# Side-chain requirements for a nanobody against a DUF4406 domain-containing protein

The target, a DUF4406 domain-containing protein, has the sequence: MIHLYISGPMTGLPDFNRPAFHQAAAELRAAGYQVTNPAEKDTPTEAPWIEHMRADVKAMMDCDGVALLDGWSASRGANIEVHLAHGLGLPVHGVFVWRCGLVHLPTQPIMEG

The binder, a nanobody, starts from the sequence: EVQLVESGGGLVQPGGSLTLSCAASGSTSPPYLMAWYRQAPGKKRELVAGINRRLKAGYMDSVKGRFTISRDNAKNSVYLQMNSLRAEDTAVYYCAALKSPLYGAEFDYWGQGTLVTVSS

Folding the sequences together gives this model.
Amino acid sequence: MIHLYISGPMTGLPDFNRPAFHQAAAELRAAGYQVTNPAEKDTPTEAPWIEHMRADVKAMMDCDGVALLDGWSASRGANIEVHLAHGLGLPVHGVFVWRCGLVHLPTQPIMEG
Amino acid sequence: EVQLVESGGGLVQPGGSLTLSCAASGSTSPPYLMAWYRQAPGKKRELVAGINRRLKAGYMDSVKGRFTISRDNAKNSVYLQMNSLRAEDTAVYYCAALKSPLYGAEFDYWGQGTLVTVSS
Repeated sequence: MIHLYISGPMTGLPDFNRPAFHQAAAELRAAGYQVTNPAEKDTPTEAPWIEHMRADVKAMMDCDGVALLDGWSASRGANIEVHLAHGLGLPVHGVFVWRCGLVHLPTQPIMEG
Repeated sequence: EVQLVESGGGLVQPGGSLTLSCAASGSTSPPYLMAWYRQAPGKKRELVAGINRRLKAGYMDSVKGRFTISRDNAKNSVYLQMNSLRAEDTAVYYCAALKSPLYGAEFDYWGQGTLVTVSS
């Protein structure tokens, strides 16, 4: 089962953009993905930005790919996540691309005899 | 280095049909993903349909059942068959491509756009 991390802007948006994260999580789960949604974590809202960022990056490390919300390119946190995902070879695509099943992750190498 | 050229736009009556074409040049391998976007006046550009190298397609809800995306990997081309056109389909349509999955977050290559006008 493919496990996706949702990345997108939170800071400075109404309700920390939680509705967009929850909608994306619902759509991706309905499409058959396991989803880590940063908007569902228990880290206190008032915690320093770096505590949120460390928890998010740690959670992303357990995932197979990154699903992007609109507006991610203006977000410092999302840019860090995308940069790390690229460096680690994790596929990064918009929610639409994942939801529609357009991504093919690498299969295990065929073992010759 | 990949260049995308759209064609097939024009004026059409509601209920009519058009086929958009997009040829990719400057690469000998088919792009990982190809897609059609559209942008209506005063609106943000939106993803209409996408298709991967294995010919699996996806659509935005408002065009499902009316539009069909297809691609010819040998010709590095993607097509959008648009049927049962409505006034709200009026937009500039853009072809987009992602050459490789490993270093892109969004589509890397874009065409110049082709205008589709649906008007009585």

Both chains are numbered sequentially, without an antibody numbering scheme. The site comprises the target's helical residues Trp72, Val82, His86, Phe96 and Val97, a strand carrying Val92 and His93, and loops that include Pro91, Leu102 and His104. The binder's CDR1 lies near target His93, CDR2 meets the loop around His104, and CDR3 reaches His86 and Trp72. All structures and outcomes below are computed predictions, plausible but untested by experiment.

Each step is compared with the template, the best design up to that point.

## CDR1 and CDR3, from target His93 to Trp72

Step 1 introduces L33H in CDR1, and predicted binding is much weaker. Binder Leu33 lies lightly against target His93, Val97 and Leu102, whereas the histidine variant cannot be placed reliably. A polar ring probably suits this largely aliphatic patch poorly.

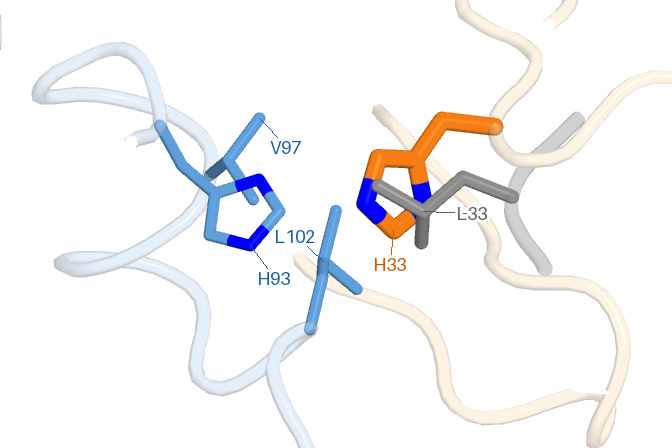
L33H beside target His93, Val97 and Leu102, with the old side chain gray, the new one orange and target residues blue. Only one of the repeated predictions is pictured each time, with dashes for its possible hydrogen bonds; a bond that most other predictions lack is treated as absent in the text.

In step 2, G104S in CDR3 is predicted to be damaging. The glycine grazes target His86 and Val92, and serine adds only a faint contact with His93. Hydrogen bonds from binder Asn52 to target His104 and binder Glu106 to target Trp72 disappear, suggesting that even a small side chain shifts the binder.

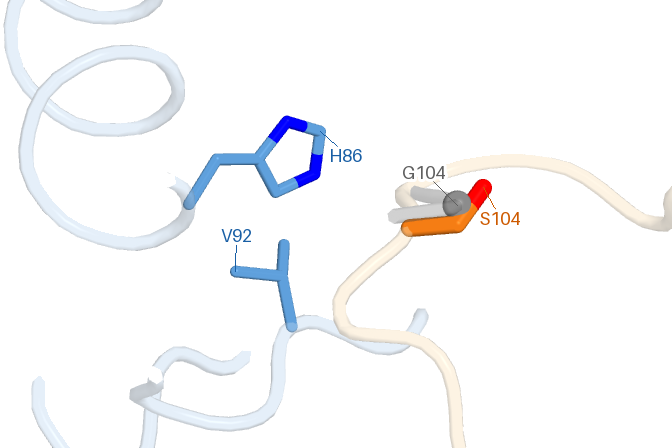
G104S with target His86 and Val92.

Step 3 combines Y32T and L33D in CDR1, giving far weaker predicted binding. In the template, Tyr32 rests on target His93; the variant has no dependable docked arrangement. Removing the ring and placing a charge beside target Val97 could both be costly, but their effects cannot be separated.

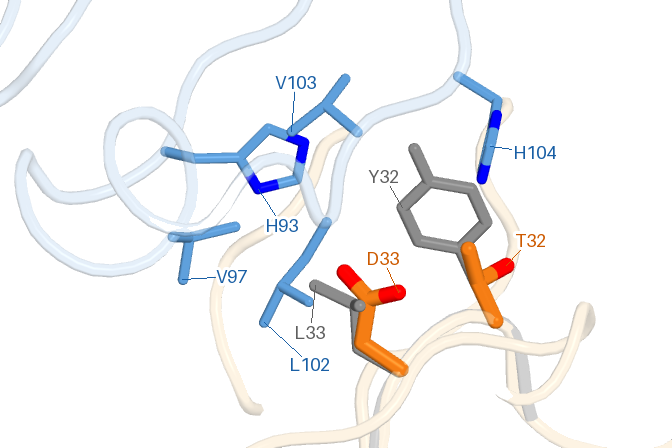
Y32T and L33D, overlaid on the template's pose, near target His93, Val97, Leu102 and His104.

The CDR3 pair A105H and E106Y, in step 4, weakens predicted binding. Binder Ala105 contacts only target Trp72, while histidine also reaches Leu68, Val82, His86 and Val92. However, binder Tyr106 keeps none of the glutamate's contact with Trp72, and binder Asn52 loses its bond to target His104. The broader packing apparently fails to compensate.

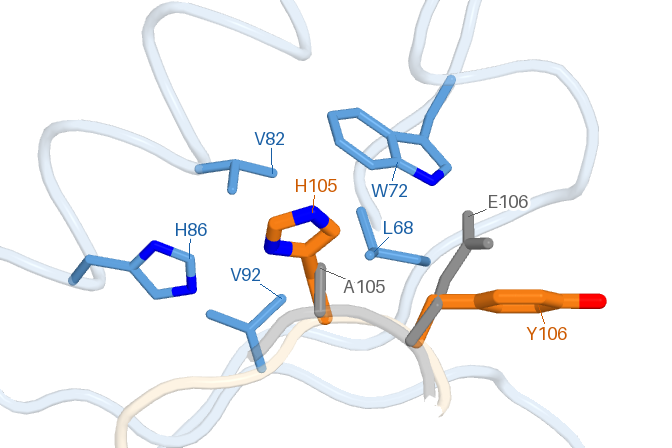
A105H and E106Y among target Leu68, Trp72, Val82, His86 and Val92.

Step 5 makes E106Y alone, which is also predicted to be damaging. Glutamate both lies against target Trp72 and hydrogen-bonds to it, whereas tyrosine packs against Leu68 and Trp72 without that bond. This position may prefer a flexible carboxylate to a bulky ring.

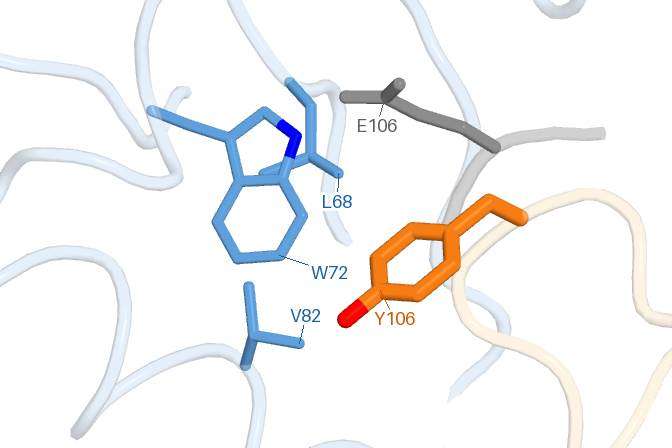
E106Y beside target Leu68, Trp72 and Val82.

With L102V and A105F in CDR3, step 6 yields weaker predicted binding. Valine gives up the leucine's light touch on target His86. Phenylalanine extends from target Trp72 to Val82 and His86, and the backbone of binder Gly104 gains a hydrogen bond to His86. Meanwhile, binder Glu106 leaves Trp72 and binder Asn52 loses its bond to target His104, so the larger ring may displace other contacts, although neither substitution is isolated.

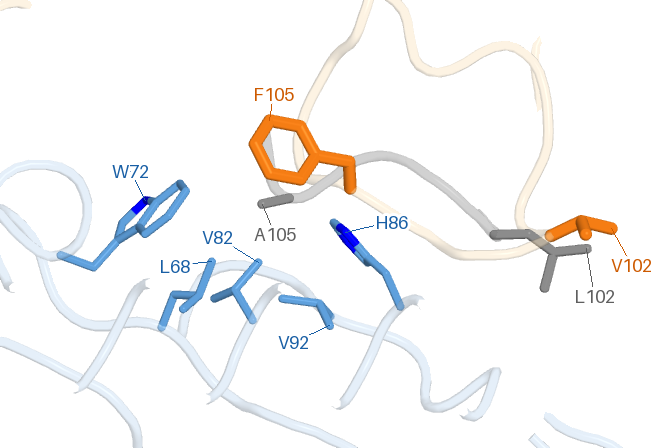
L102V and A105F with target Trp72, Val82 and His86.

In step 7, L98N at the base of CDR3 makes predicted binding stronger, and the variant becomes the template. Leucine skims target His93, while asparagine has no persistent partner. Elsewhere, the backbone of binder Pro101 bonds to His93, binder Leu102 meets target Pro91, and binder Asn52 settles against target Leu102, although binder Glu106 loses its bond to Trp72. The benefit seems indirect, perhaps through repositioning of the loop.

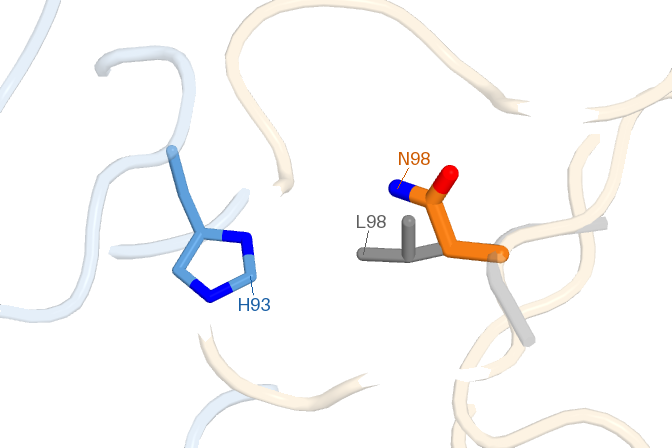
L98N near target His93.

## The three CDRs, from target His86 to His104

Step 8, P30I in CDR1, is predicted to be severely damaging. Neither residue holds a contact with the target, and the lost packing of binder Asn52 on target Leu102 hardly explains so large an effect. Proline's restricted backbone may help shape the loop.

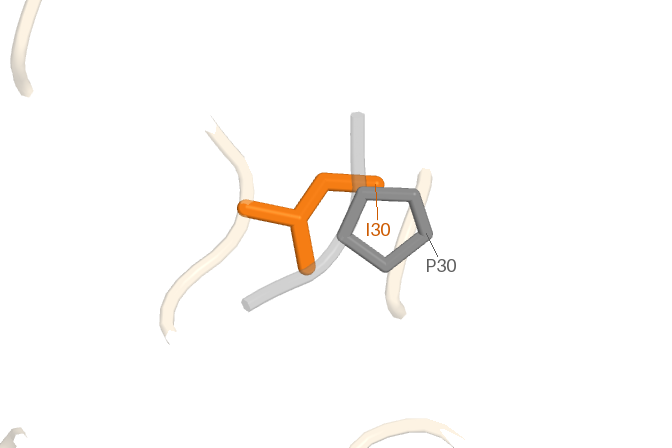
P30I, with no target residue close enough to be drawn.

Predicted binding is also much weaker after Y103K in CDR3, in step 9. Tyrosine lies against target His86, but lysine only brushes His86 and Val92, and the main-chain hydrogen bond between binder Leu102 and target Val92 is lost. A flexible, charged side chain probably supports this stretch poorly.

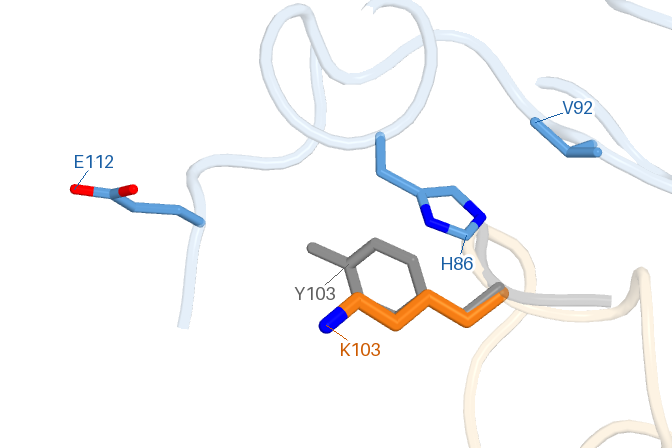
Y103K with target His86, Val92 and Glu112.

Step 10 places K56F in CDR2 and greatly weakens predicted binding. In this template, Lys56 lies along target Leu102. Phenylalanine instead contacts target His104, while binder Arg54 loses its packing there and binder Asn52 loses its packing on target Leu102. The ring may compete for a surface that its neighbor already occupies.

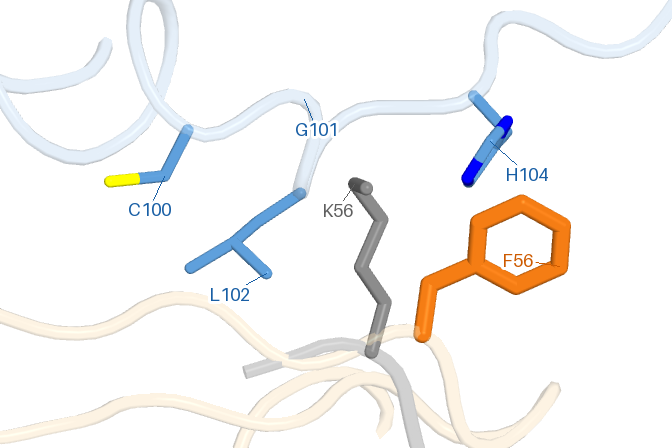
K56F beside target Cys100, Gly101, Leu102 and His104.

In step 11, P31F in CDR1 and R53N in CDR2 are together predicted to be advantageous, and both enter the template. Binder position 31 has no lasting target contact before or after. Asn53 just reaches target His104, which the arginine did not engage, and binder Tyr32 gains packing on the same histidine. The two loops may fit more closely around it, but neither substitution can be credited alone.

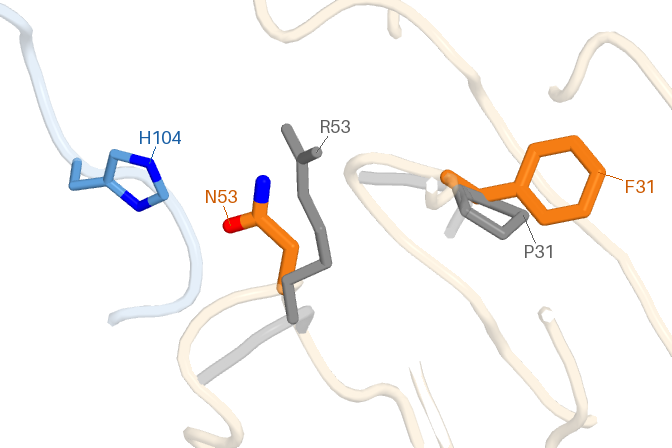
P31F and R53N with target His104.

Step 12, N98L, strengthens predicted binding and is carried forward. The restored leucine again grazes target His93, where asparagine made no stable contact, and binder Leu102 gains packing on target Gly89. Because the opposite exchange is favored in step 7, the preference may depend on the residues now at binder positions 31 and 53; the contacts do not settle the matter.

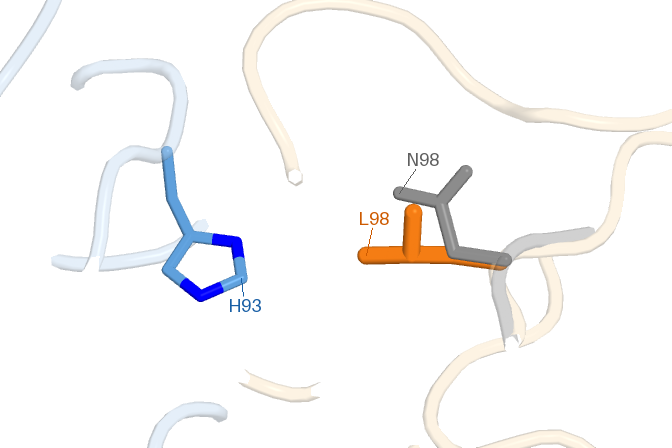
N98L near target His93.

## The target strand and its flanking surfaces

Step 13 pairs P101W with Y103T in CDR3 and is predicted to be tolerated, with little change, so the template stays. Tryptophan keeps the proline's backbone hydrogen bond to target His93 and adds packing on Pro91, Leu105 and Pro106. Threonine, like tyrosine, rests against target His86. Both substitutions may be neutral, or a gain may offset a loss.

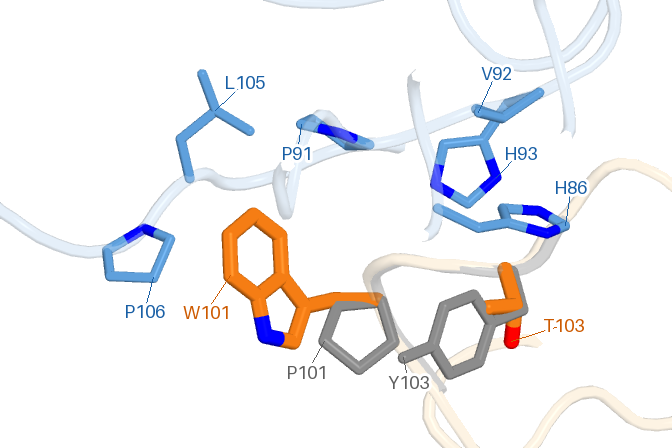
P101W and Y103T among target His86, Pro91, His93, Leu105 and Pro106.

For Y32F in CDR1 with G50R in CDR2, step 14, predicted binding is far weaker. Binder Tyr32 now packs against target His104 and hydrogen-bonds to its backbone, while binder Gly50 sits close to target Phe96 and Leu102. The variant gives no trustworthy complex. Either the missing hydroxyl or a long, charged side chain crowding a hydrophobic surface could be responsible.

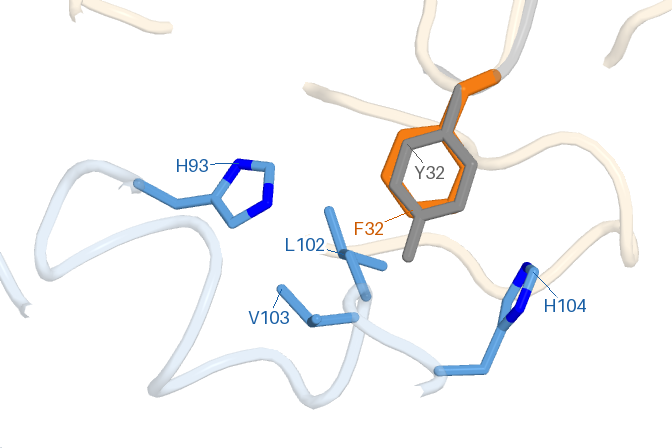
Y32F, overlaid on the template's pose, with target His93, Leu102, Val103 and His104.

Step 15, N53L in CDR2 with P101Y in CDR3, leaves predicted binding about the same, and neither is retained. Leucine forfeits the hydrogen bond that Asn53 makes to target His104 in this template. Tyrosine preserves the backbone bond to target His93 and adds contact with Pro91, Leu105 and Pro106, possibly balancing that loss.

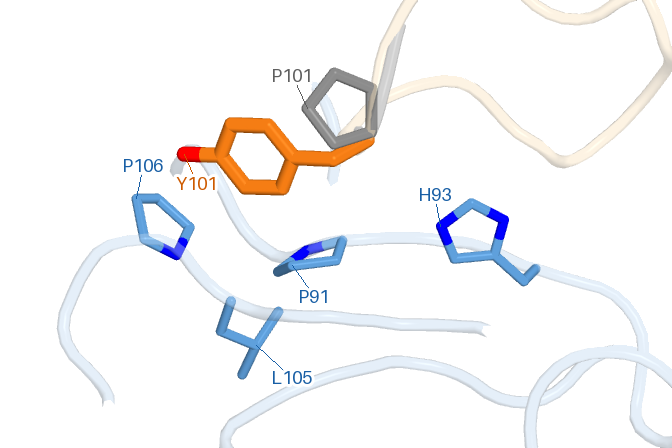
P101Y beside target Pro91, His93, Leu105 and Pro106.

Step 16 applies G104S to the current template, where it is predicted to be strongly damaging. Serine retains the glycine's main-chain hydrogen bond with target Val92 and adds both a hydrogen bond and packing with His93, yet binder Tyr103 loses its packing on target His86. As in step 2, a side chain here seems to be accommodated at the expense of other contacts.

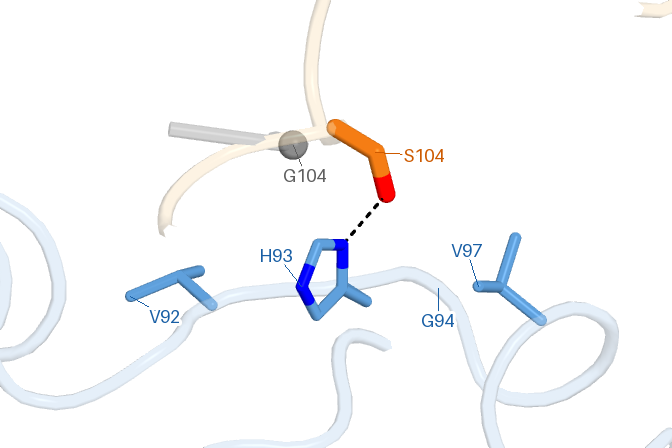
G104S with target Val92, His93, Gly94 and Val97.

In step 17, G58Y in CDR2 and E106I in CDR3 make predicted binding much weaker. Binder Gly58 lightly touches target Phe96, Cys100 and Leu102, and binder Glu106 lies against Trp72, but the variant's placement is too uncertain to assign contacts. Tyrosine may lack room, and the branched isoleucine may also contribute.

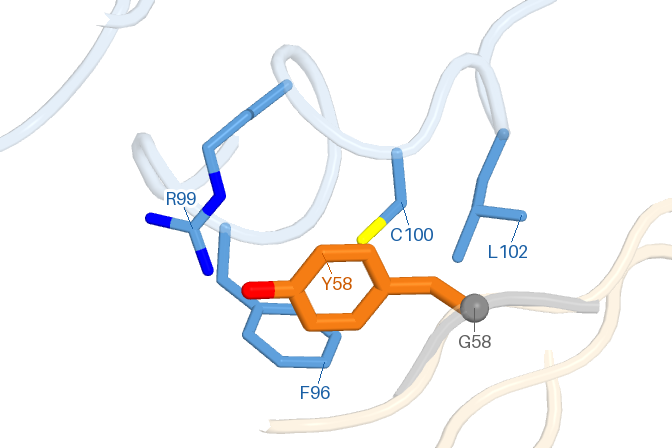
G58Y, overlaid on the template's pose, near target Phe96, Arg99, Cys100 and Leu102.

## The interface as a whole

The best design is the template from step 12: EVQLVESGGGLVQPGGSLTLSCAASGSTSPFYLMAWYRQAPGKKRELVAGINNRLKAGYMDSVKGRFTISRDNAKNSVYLQMNSLRAEDTAVYYCAALKSPLYGAEFDYWGQGTLVTVSS

It differs from the start only by P31F and R53N, since position 98 returns to leucine. Its predicted binding is much stronger than that of the start, and its interface is modelled with confidence.

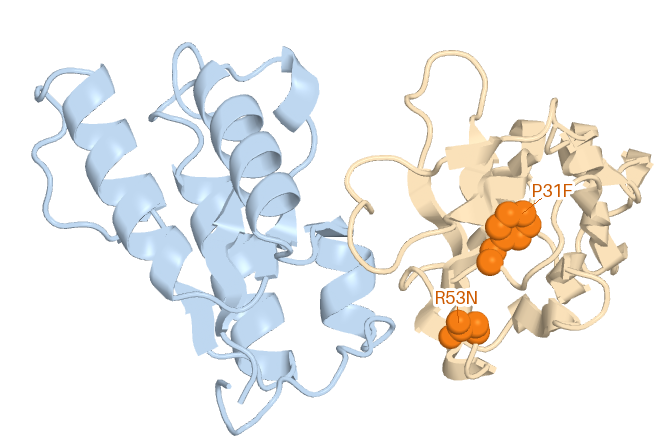
The final complex, with the target pale blue, the binder pale orange and the side chains changed by P31F and R53N as orange spheres.

The predictions favor a CDR3 that pairs its backbone with the target strand: binder Leu102 and Gly104 bond to target Val92, and Pro101 to His93. Binder position 104 does better as glycine than serine, and position 103 appears to need a side chain that packs on target His86, as tyrosine and threonine do and lysine does not. Binder Ala105 and Glu106 cover target Trp72, and no variant replacing them improves the prediction.

Around target Val97, Leu102 and His104, the favored binder combines aliphatic Leu33, hydrogen bonds from Tyr32, Asn52 and Asn53, and packing from the long side chains of Arg54 and Lys56. In the framework, Leu47 rests on target Phe96 and Lys44 forms a salt bridge with target Asp70.

The predictions argue against polar residues at binder position 33, phenylalanine at 56 and isoleucine in place of Pro30, and, less certainly, against bulky replacements for Gly50 and Gly58. Aromatic residues at 101 are tolerated in the pairs examined, but added local contact is generally disfavored when established contacts give way to it.